# Tuning a helical minibinder against FlbT

The target was the flagellar biosynthesis repressor FlbT from an unclassified member of the Syntrophaceae, possibly just one domain of it.

Target sequence: MALRIELKPRERFILGGAVVRNGDARSEWVLENNVPILRGKNIMSLEEADTPCKRMYFLIQLMYVEGGNLEGHQDTYWALVRDIVGAAPSLLDLIDAVNEQIVGGRYYEALKLTRKLINEEERLIRHADAGSGLSEHP

Starting minibinder: GEVEEFERAKEEARRLLEGMTEENAEETLKRVARPALEMTALAAKPELEGLVDPGDVDEIWDAFPRNFREFVPVRRALARAQQ

Predicted starting complex, target first:
């Protein structure tokens, strides 16, 4: 199954475990078989992963670029999602949706859902900070 | 109610773990994750404090390996549960 992608000048991406940077011109690539690909803005660095849900994204990213390697990261992953759900039970349904994508081998879809999870985590943190002297969120 | 939901999730997790073999362990643990997370979320609610046993949450999560090669303790727990 072929996938066509357009790369911007100087765009960085991960392809099959390699970090690649496009040249100075726009280019079009055709991926003729299934390999993990993750484009520049969707790549999370270790330094960026400074919240539990961002760490979850980083682990899923590792699994994905390693060809779907849940086994190699499983103990860390399950411990992390347990901690997240225990601290923020309202995130359960979204985390379960991420897990279903991982179980189904759809790691790119799992990453997209985890972005939603990160956004929700940020809302919870902001509301907790804004309401630190109050019982309600704004 | 939510106590009943907790007990159902516990029963489902235990049922799945009772059916676990070396051949199906990875797939089984993937399926156990949902009820384990449900138990975790429910046990975190203040209104359920004292009504559900947080030790049951620990029991289910102890079946998850620290890495994949540590399934042996889970098999021993399952064998005892079948006695």
């Amino acid at each position: 199954m072929a996938l066509r992608i357009e790369l911007k000048p100087r765009e960085r991406f991960i392809l099959g475990g390699a970090v690649v940077r496009n040249g100075d011109a726009r280019s079009e690539w055709v991926l003729e078989n299934n390999v993990p690909i993750l484009r520049g803005k969707n790549i999370m660095s270790l330094e960026e992963a400074d919240t539990p849900c961002k760490r979850m994204y980083f682990l899923i990213q590792l699994m994905y670029v390693e060809g779907g390697n849940l086994e190699g990261h499983q103990d860390t992953y399950w411990a992390l999602v347990r901690d997240i759900v225990g601290a923020a039970p309202s995130l359960l349904d979204l985390i379960d949706a991420v897990n279903e994508q991982i179980v189904g081998g759809r790691y790119y879809e799992a990453l997209k859902l985890t972005r939603k999870l990160i956004n929700e985590e940020e809302r919870l943190i902001r509301h907790a900070d804004a309401g630190s002297g109050l019982s309600e969120h704004p | 109610g939510e106590v009943e939901e907790f007990e159902r999730a516990k029963e489902e997790a235990r049922r799945l773990l009772e059916g676990m073999t070396e051949e199906n362990a990875e797939e089984t643990l993937k399926r156990v994750a949902r009820p384990a997370l449900e138990m975790t979320a429910l046990a975190a609610k203040p209104e359920l404090e004292g009504l559900v046993d947080p030790g049951d949450v620990d029991e289910i999560w102890d079946a998850f390996p620290r890495n994949f090669r540590e399934f042996v303790p889970v098999r021993r727990a399952l064998a005892r549960a079948q006695q």

The site was a mostly helical face of FlbT, with nonpolar residues such as W78, V81, V85 and L92 alongside the charged R82, D93 and D96. The 83-residue binder met it with its second and third helices. All structures and binding effects described here were predicted by computer, and none was measured in an experiment.

Each mutant was compared with the template, meaning the best design up to that point.

## 1. L29R

Binder L29, in helix 2, had no steady contact with the target. Changing it to arginine left the ranking about level. The pose shifted, but arginine found no lasting partner either, which probably explains the indifference.

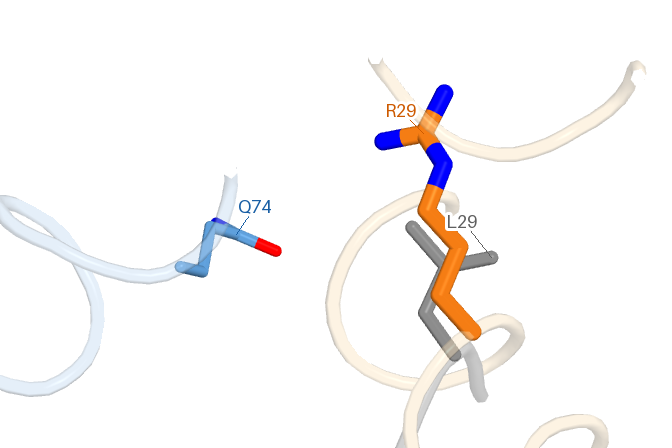
L29R near target Q74, with the old side chain in gray, the new one in orange and the target's residues in blue. These views use one predicted model apiece and draw its polar contacts as dashes; only those that persist from model to model count as bonds in the text.

## 2. L37R

L37 in binder helix 2 rested against target V81, V85 and L92. Arginine here was predicted to be severely damaging, and the binder could no longer be placed with confidence. The likely cause was forcing a long, charged side chain into a greasy patch.

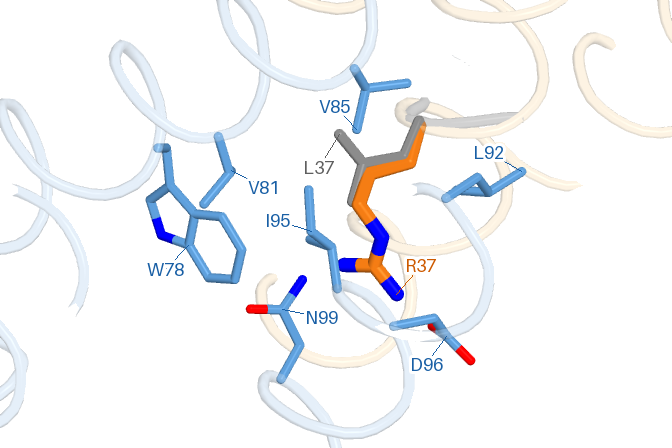
L37R laid onto the template's pose, among target residues including V81, V85 and L92.

## 3. A41I

One turn along, binder A41 lay against target P89. The isoleucine mutant ranked far worse and had no reliable binding pose. Isoleucine is nonpolar too, so its branched bulk was the probable trouble.

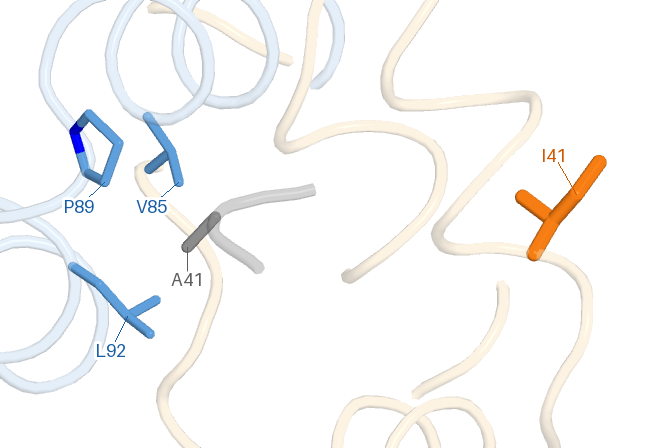
A41I superimposed on the template's pose, with target V85, P89 and L92.

## 4. P65T

P65, in binder helix 3, only grazed target Q74 and D75. Threonine came out ahead in the prediction, and this mutant became the template.

In a shifted pose, T65 met target W78, while binder A33 lost touch with that ring. Binder L37 also reached target I95, and binder F68 gained target L70 and V103. Proline cannot donate a helical backbone hydrogen bond, so replacing it may have let the helix settle better against FlbT.

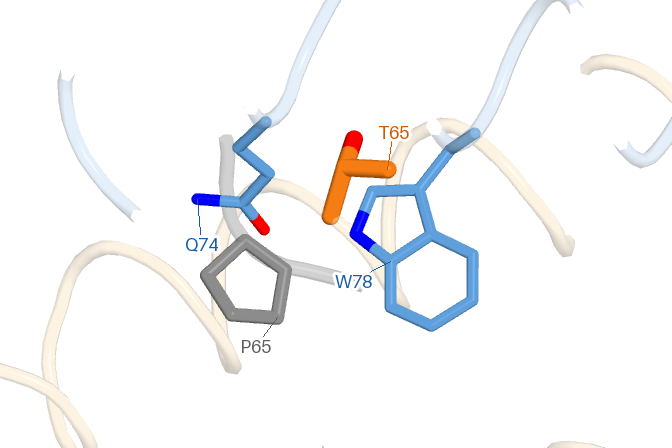
P65T with target Q74 and W78, the old binder laid onto the new pose.

## 5. F64Y, R69K and Q83N

In binder helix 3, F64 leaned on target W78 and R69 formed a salt bridge with target D75. The binder's terminal Q83 just brushed target N34. Together, the mutations were predicted to be tolerated, with no real gain, and were not kept.

Y64 still met W78, K69 kept the bridge and touched target Q74, and N83 had no stable partner. Binder T65 traded W78 for Q74. Conserving the ring and the positive charge apparently preserved what mattered.

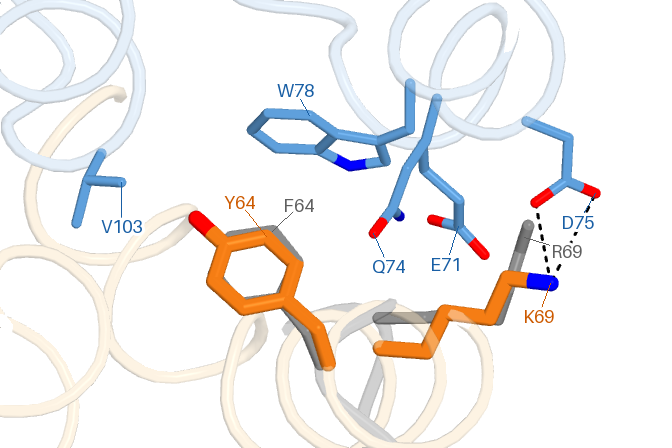
R69K and F64Y beside target residues including Q74, D75 and W78.

## 6. F64S

Binder F64, lying against target W78, was next changed to serine. Computed binding fell sharply. Serine made no steady contact, and binder E26, L37 and T65 lost their hold on target V103, I95 and W78, respectively. Since tyrosine had been tolerated, a large ring here seemed to brace the wider interface.

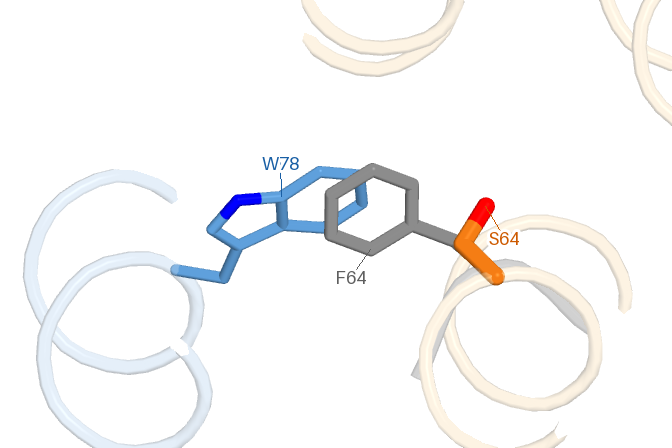
F64S and target W78, with the old binder overlaid on the new pose.

## 7. E2D, R15E and R76N

Binder E2 and R15, in helix 1, had no regular target partners, and R76 in helix 3 skimmed target V103 and G105. The triple mutant ranked better, and all three mutations were carried forward.

D2 and E15 stayed out of contact, while N76 lightly touched target Y107. These contacts did not explain the gain. The more negative net charge might have helped, but no single mutation could be credited.

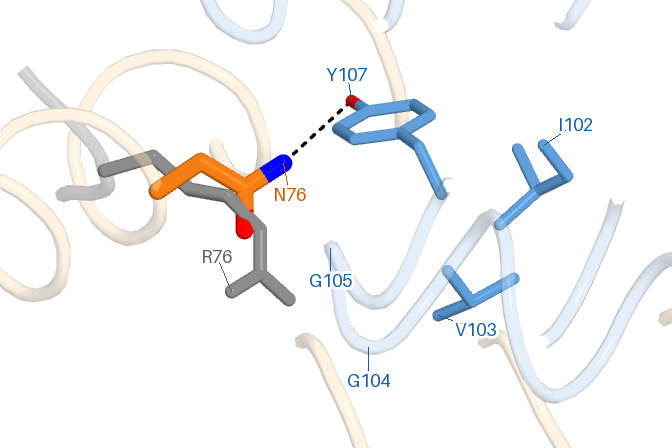
R76N beside target I102, V103, G104, G105 and Y107.

## 8. L29V, K30R and T65I

In the new template, binder L29 grazed target V103, and binder T65 sat against target W78. Binder K30 touched target E100 and V103, close to the like charge of target R106. The combination was predicted to bind more weakly.

V29 made fuller contact with V103, R30 kept only E100, and I65 stayed on W78. With three simultaneous changes, the source of the loss was unclear.

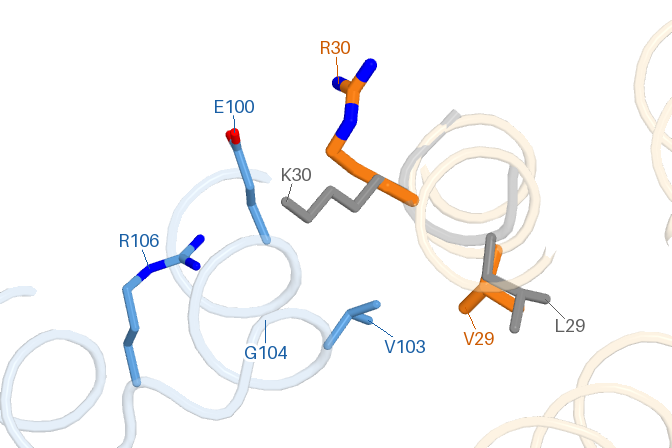
K30R and L29V with target E100, V103, G104 and R106.

## 9. V57W

V57, in binder helix 3, made only glancing contact with target R82. Tryptophan put the mutant far behind in the prediction, with no trustworthy pose. There was probably no room for its double ring: a light contact need not mean empty space.

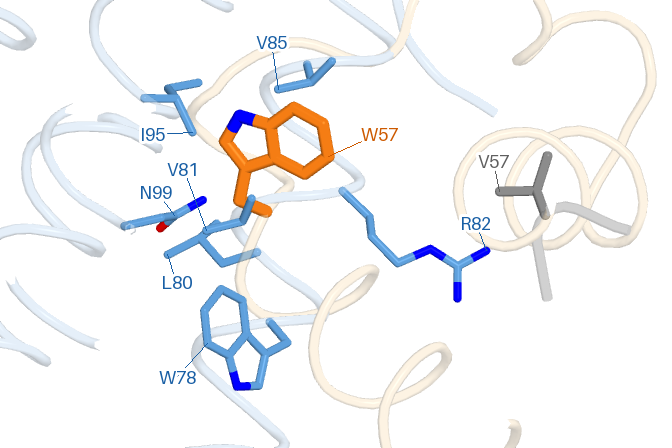
V57W placed on the template's pose, with target residues including W78, V81, R82 and V85.

## 10. K30R

Binder K30, next to target E100 and V103, was now changed to arginine on its own. Computed binding was essentially unchanged, so the template kept lysine.

R30 formed a salt bridge with E100 but left V103, perhaps an even trade. Binder R80 also gained a hydrogen bond to the backbone of target G68. The result suggested that mutant 8 had suffered from L29V, T65I or the combination of changes.

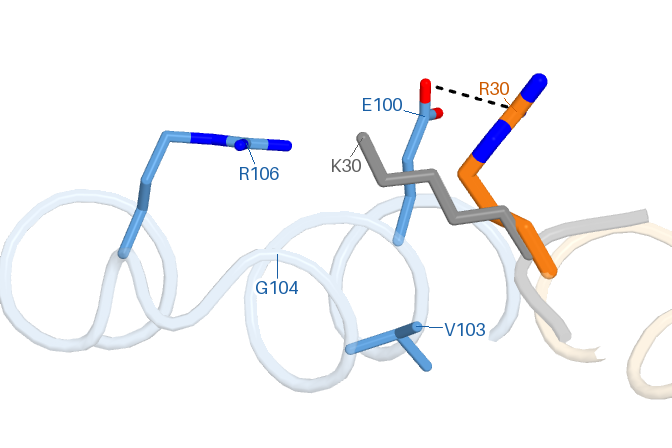
K30R alongside target E100, V103, G104 and R106.

## 11. A33Y

A33 in binder helix 2 scarcely reached target D96. With tyrosine there, the design ranked much worse. Yet Y33 touched target D96, N99, E100 and V103 and hydrogen bonded to the E100 backbone. The ring may have acted as a wedge where the helices needed to lie close, costing more than its contacts returned.

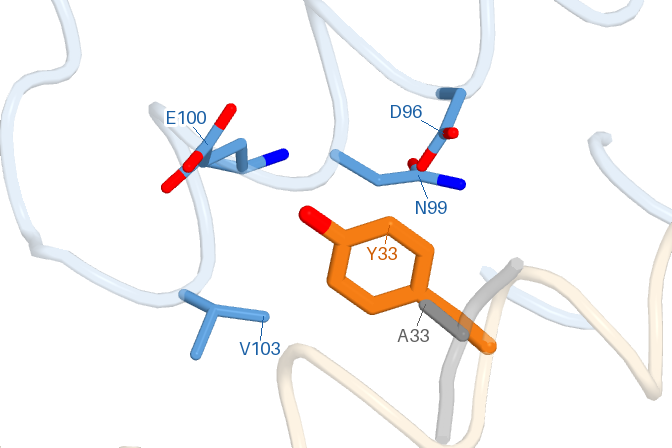
A33Y with target D96, N99, E100 and V103.

## 12. E26D, W61Y and P73A

Binder E26, in helix 2, brushed target V103 and G104. In helix 3, W61 lay against target W78 and R82, and P73 against target E71. This set came out behind in the prediction.

D26 and A73 only skimmed V103 and E71, respectively, and Y61 kept R82 but lost W78. Binder T65 and F68 also left W78, and K30 left target E100, although new contacts formed with target R82, Q74 and E71. Poorer coverage of W78 was a plausible cause, but no mutation was tested alone.

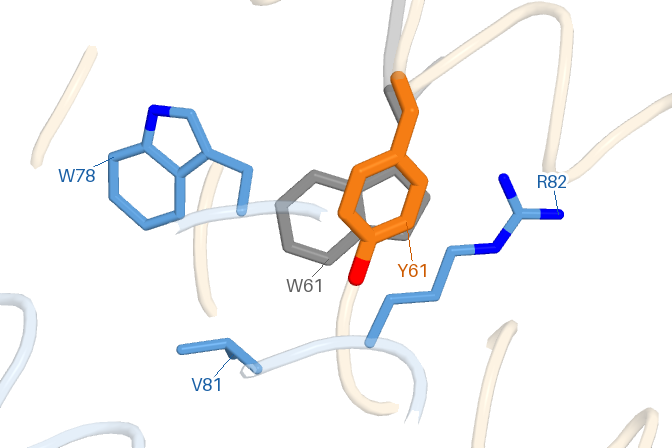
W61Y beside target W78, V81 and R82.

## 13. R80I

Late in binder helix 3, R80 hydrogen bonded to the backbone of target G67. The isoleucine mutant was predicted to bind more tightly and took over as the template.

I80 itself had no steady target contact. Instead, binder R75 gained hydrogen bonds to target Y107 and the I102 backbone, and settled against target G105. Releasing the G67 tether may have let the helix engage this other part of the site.

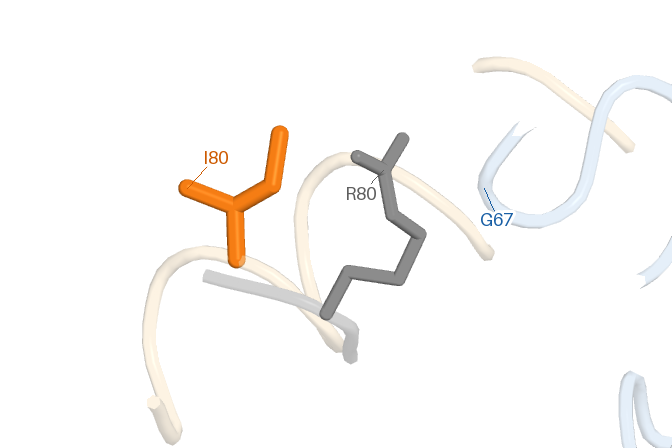
R80I near target G67.

## 14. A41R

Binder A41, still against target P89, was replaced with arginine. Predicted binding dropped steeply. R41 reached both P89 and target L92, but binder R75 lost target G105 and its bonds to the I102 and V103 backbones. Nonpolar and charged replacements had now both fared badly, pointing to size as the constraint.

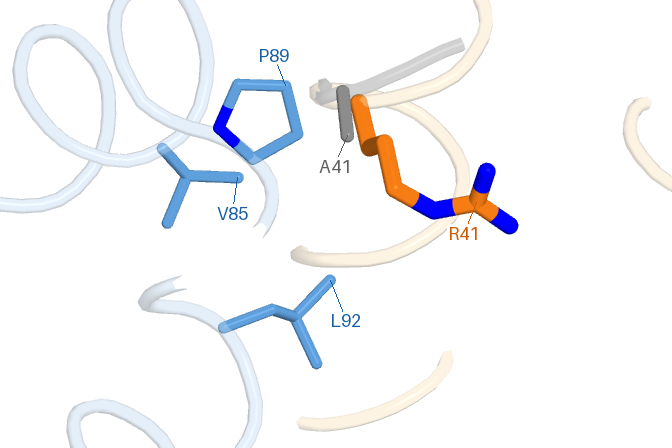
A41R with target V85, P89 and L92.

## 15. V74A

V74 in binder helix 3 made no lasting contact with FlbT. Trimming it to alanine was predicted to be damaging. A74 made none either, but its neighbor R75 lost its links to target I102, G105 and Y107. Valine may have supported the internal packing that positioned this stretch of helix.

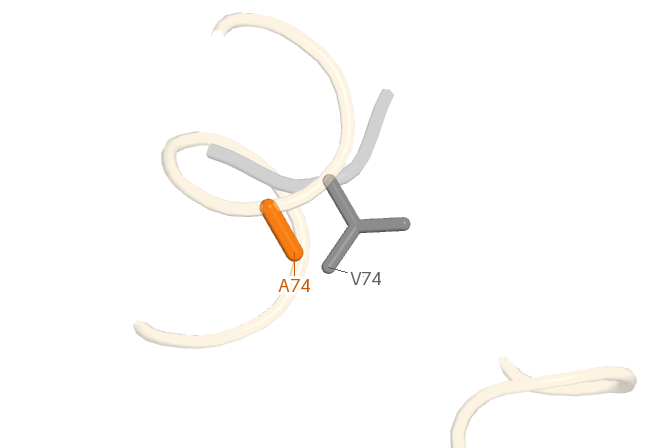
V74A, with no target residue close enough to draw.

## 16. E22L

E22 sat in a binder loop, away from the target. The leucine mutant ranked worse. Leucine was also out of reach, so contacts offered no explanation. A loop facing water would generally suit glutamate better than a greasy side chain.

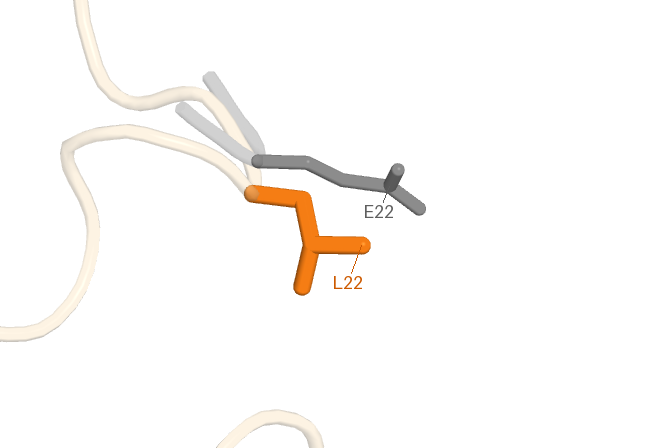
E22L, with no target residue near enough to show.

## 17. M20L

M20, another binder loop residue, had no target partner. Swapping it for leucine sent computed binding far down. L20 remained off the interface, yet binder R75 lost target G105 and its backbone bonds to target I102 and V103. Flexible, unbranched methionine may have fitted the binder's own fold in a way leucine could not.

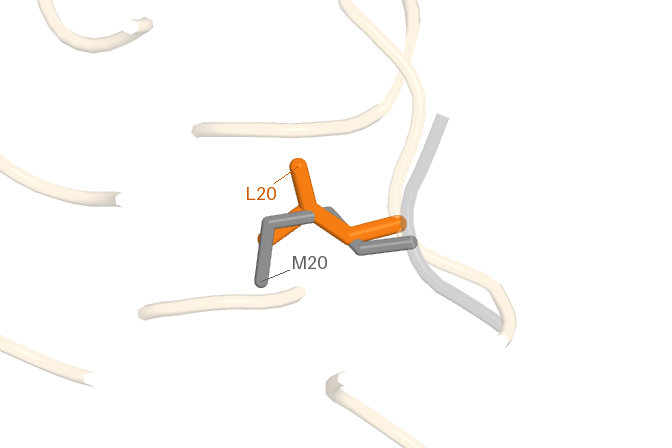
M20L, too far from the target for any of its residues to appear.

## 18. F68V

F68 in binder helix 3 spanned target L70, Q74, W78, I102 and V103. Valine ranked about the same, and the template stayed as it was.

V68 only grazed L70 and Q74. Binder A41 lost target P89, and R75 lost its backbone bonds to I102 and V103. Meanwhile, binder R69 gained Q74 and V72 gained V103, which perhaps compensated. Losing the R75 bonds was therefore unlikely to be the whole reason for the earlier setbacks.

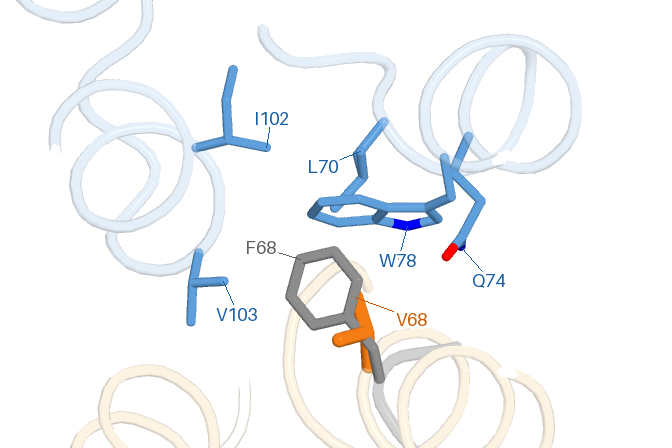
F68V among target L70, Q74, W78, I102 and V103.

## The final design

Mutant 13 was the best overall and ranked far better than the start. It carried E2D, R15E, P65T, R76N and R80I.

Final sequence: GDVEEFERAKEEARELLEGMTEENAEETLKRVARPALEMTALAAKPELEGLVDPGDVDEIWDAFTRNFREFVPVRNALAIAQQ

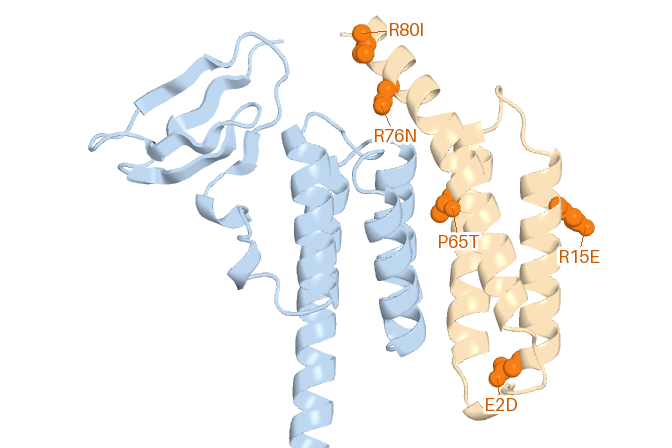
The final complex, with the target in pale blue, the binder in pale orange and side chains that differ from the start as orange spheres.

## What FlbT wants from a binder

The predictions favored a close nonpolar fit along binder helix 2. That meant leucine at 37 against target V85, L92 and I95, and small residues at 33 and 41. In helix 3, they favored surrounding target W78 with W61, an aromatic ring at 64, and threonine rather than proline at 65. The ring at 68 was dispensable despite its broad reach.

Complementary charges bordered this center, with binder R34 pairing with target D93 and D96, D58 with target R82, and R69 with target D75. Binder R75 hydrogen bonded to the target's I102 to Y107 segment. None of these charges was removed, so their individual worth remained untested.

The predictions argued against arginine at binder position 37, bulk at 33, 41 or 57, and a small polar residue at 64. They also favored keeping M20, E22 and V74, which had no steady target contacts but may have held the binder in shape.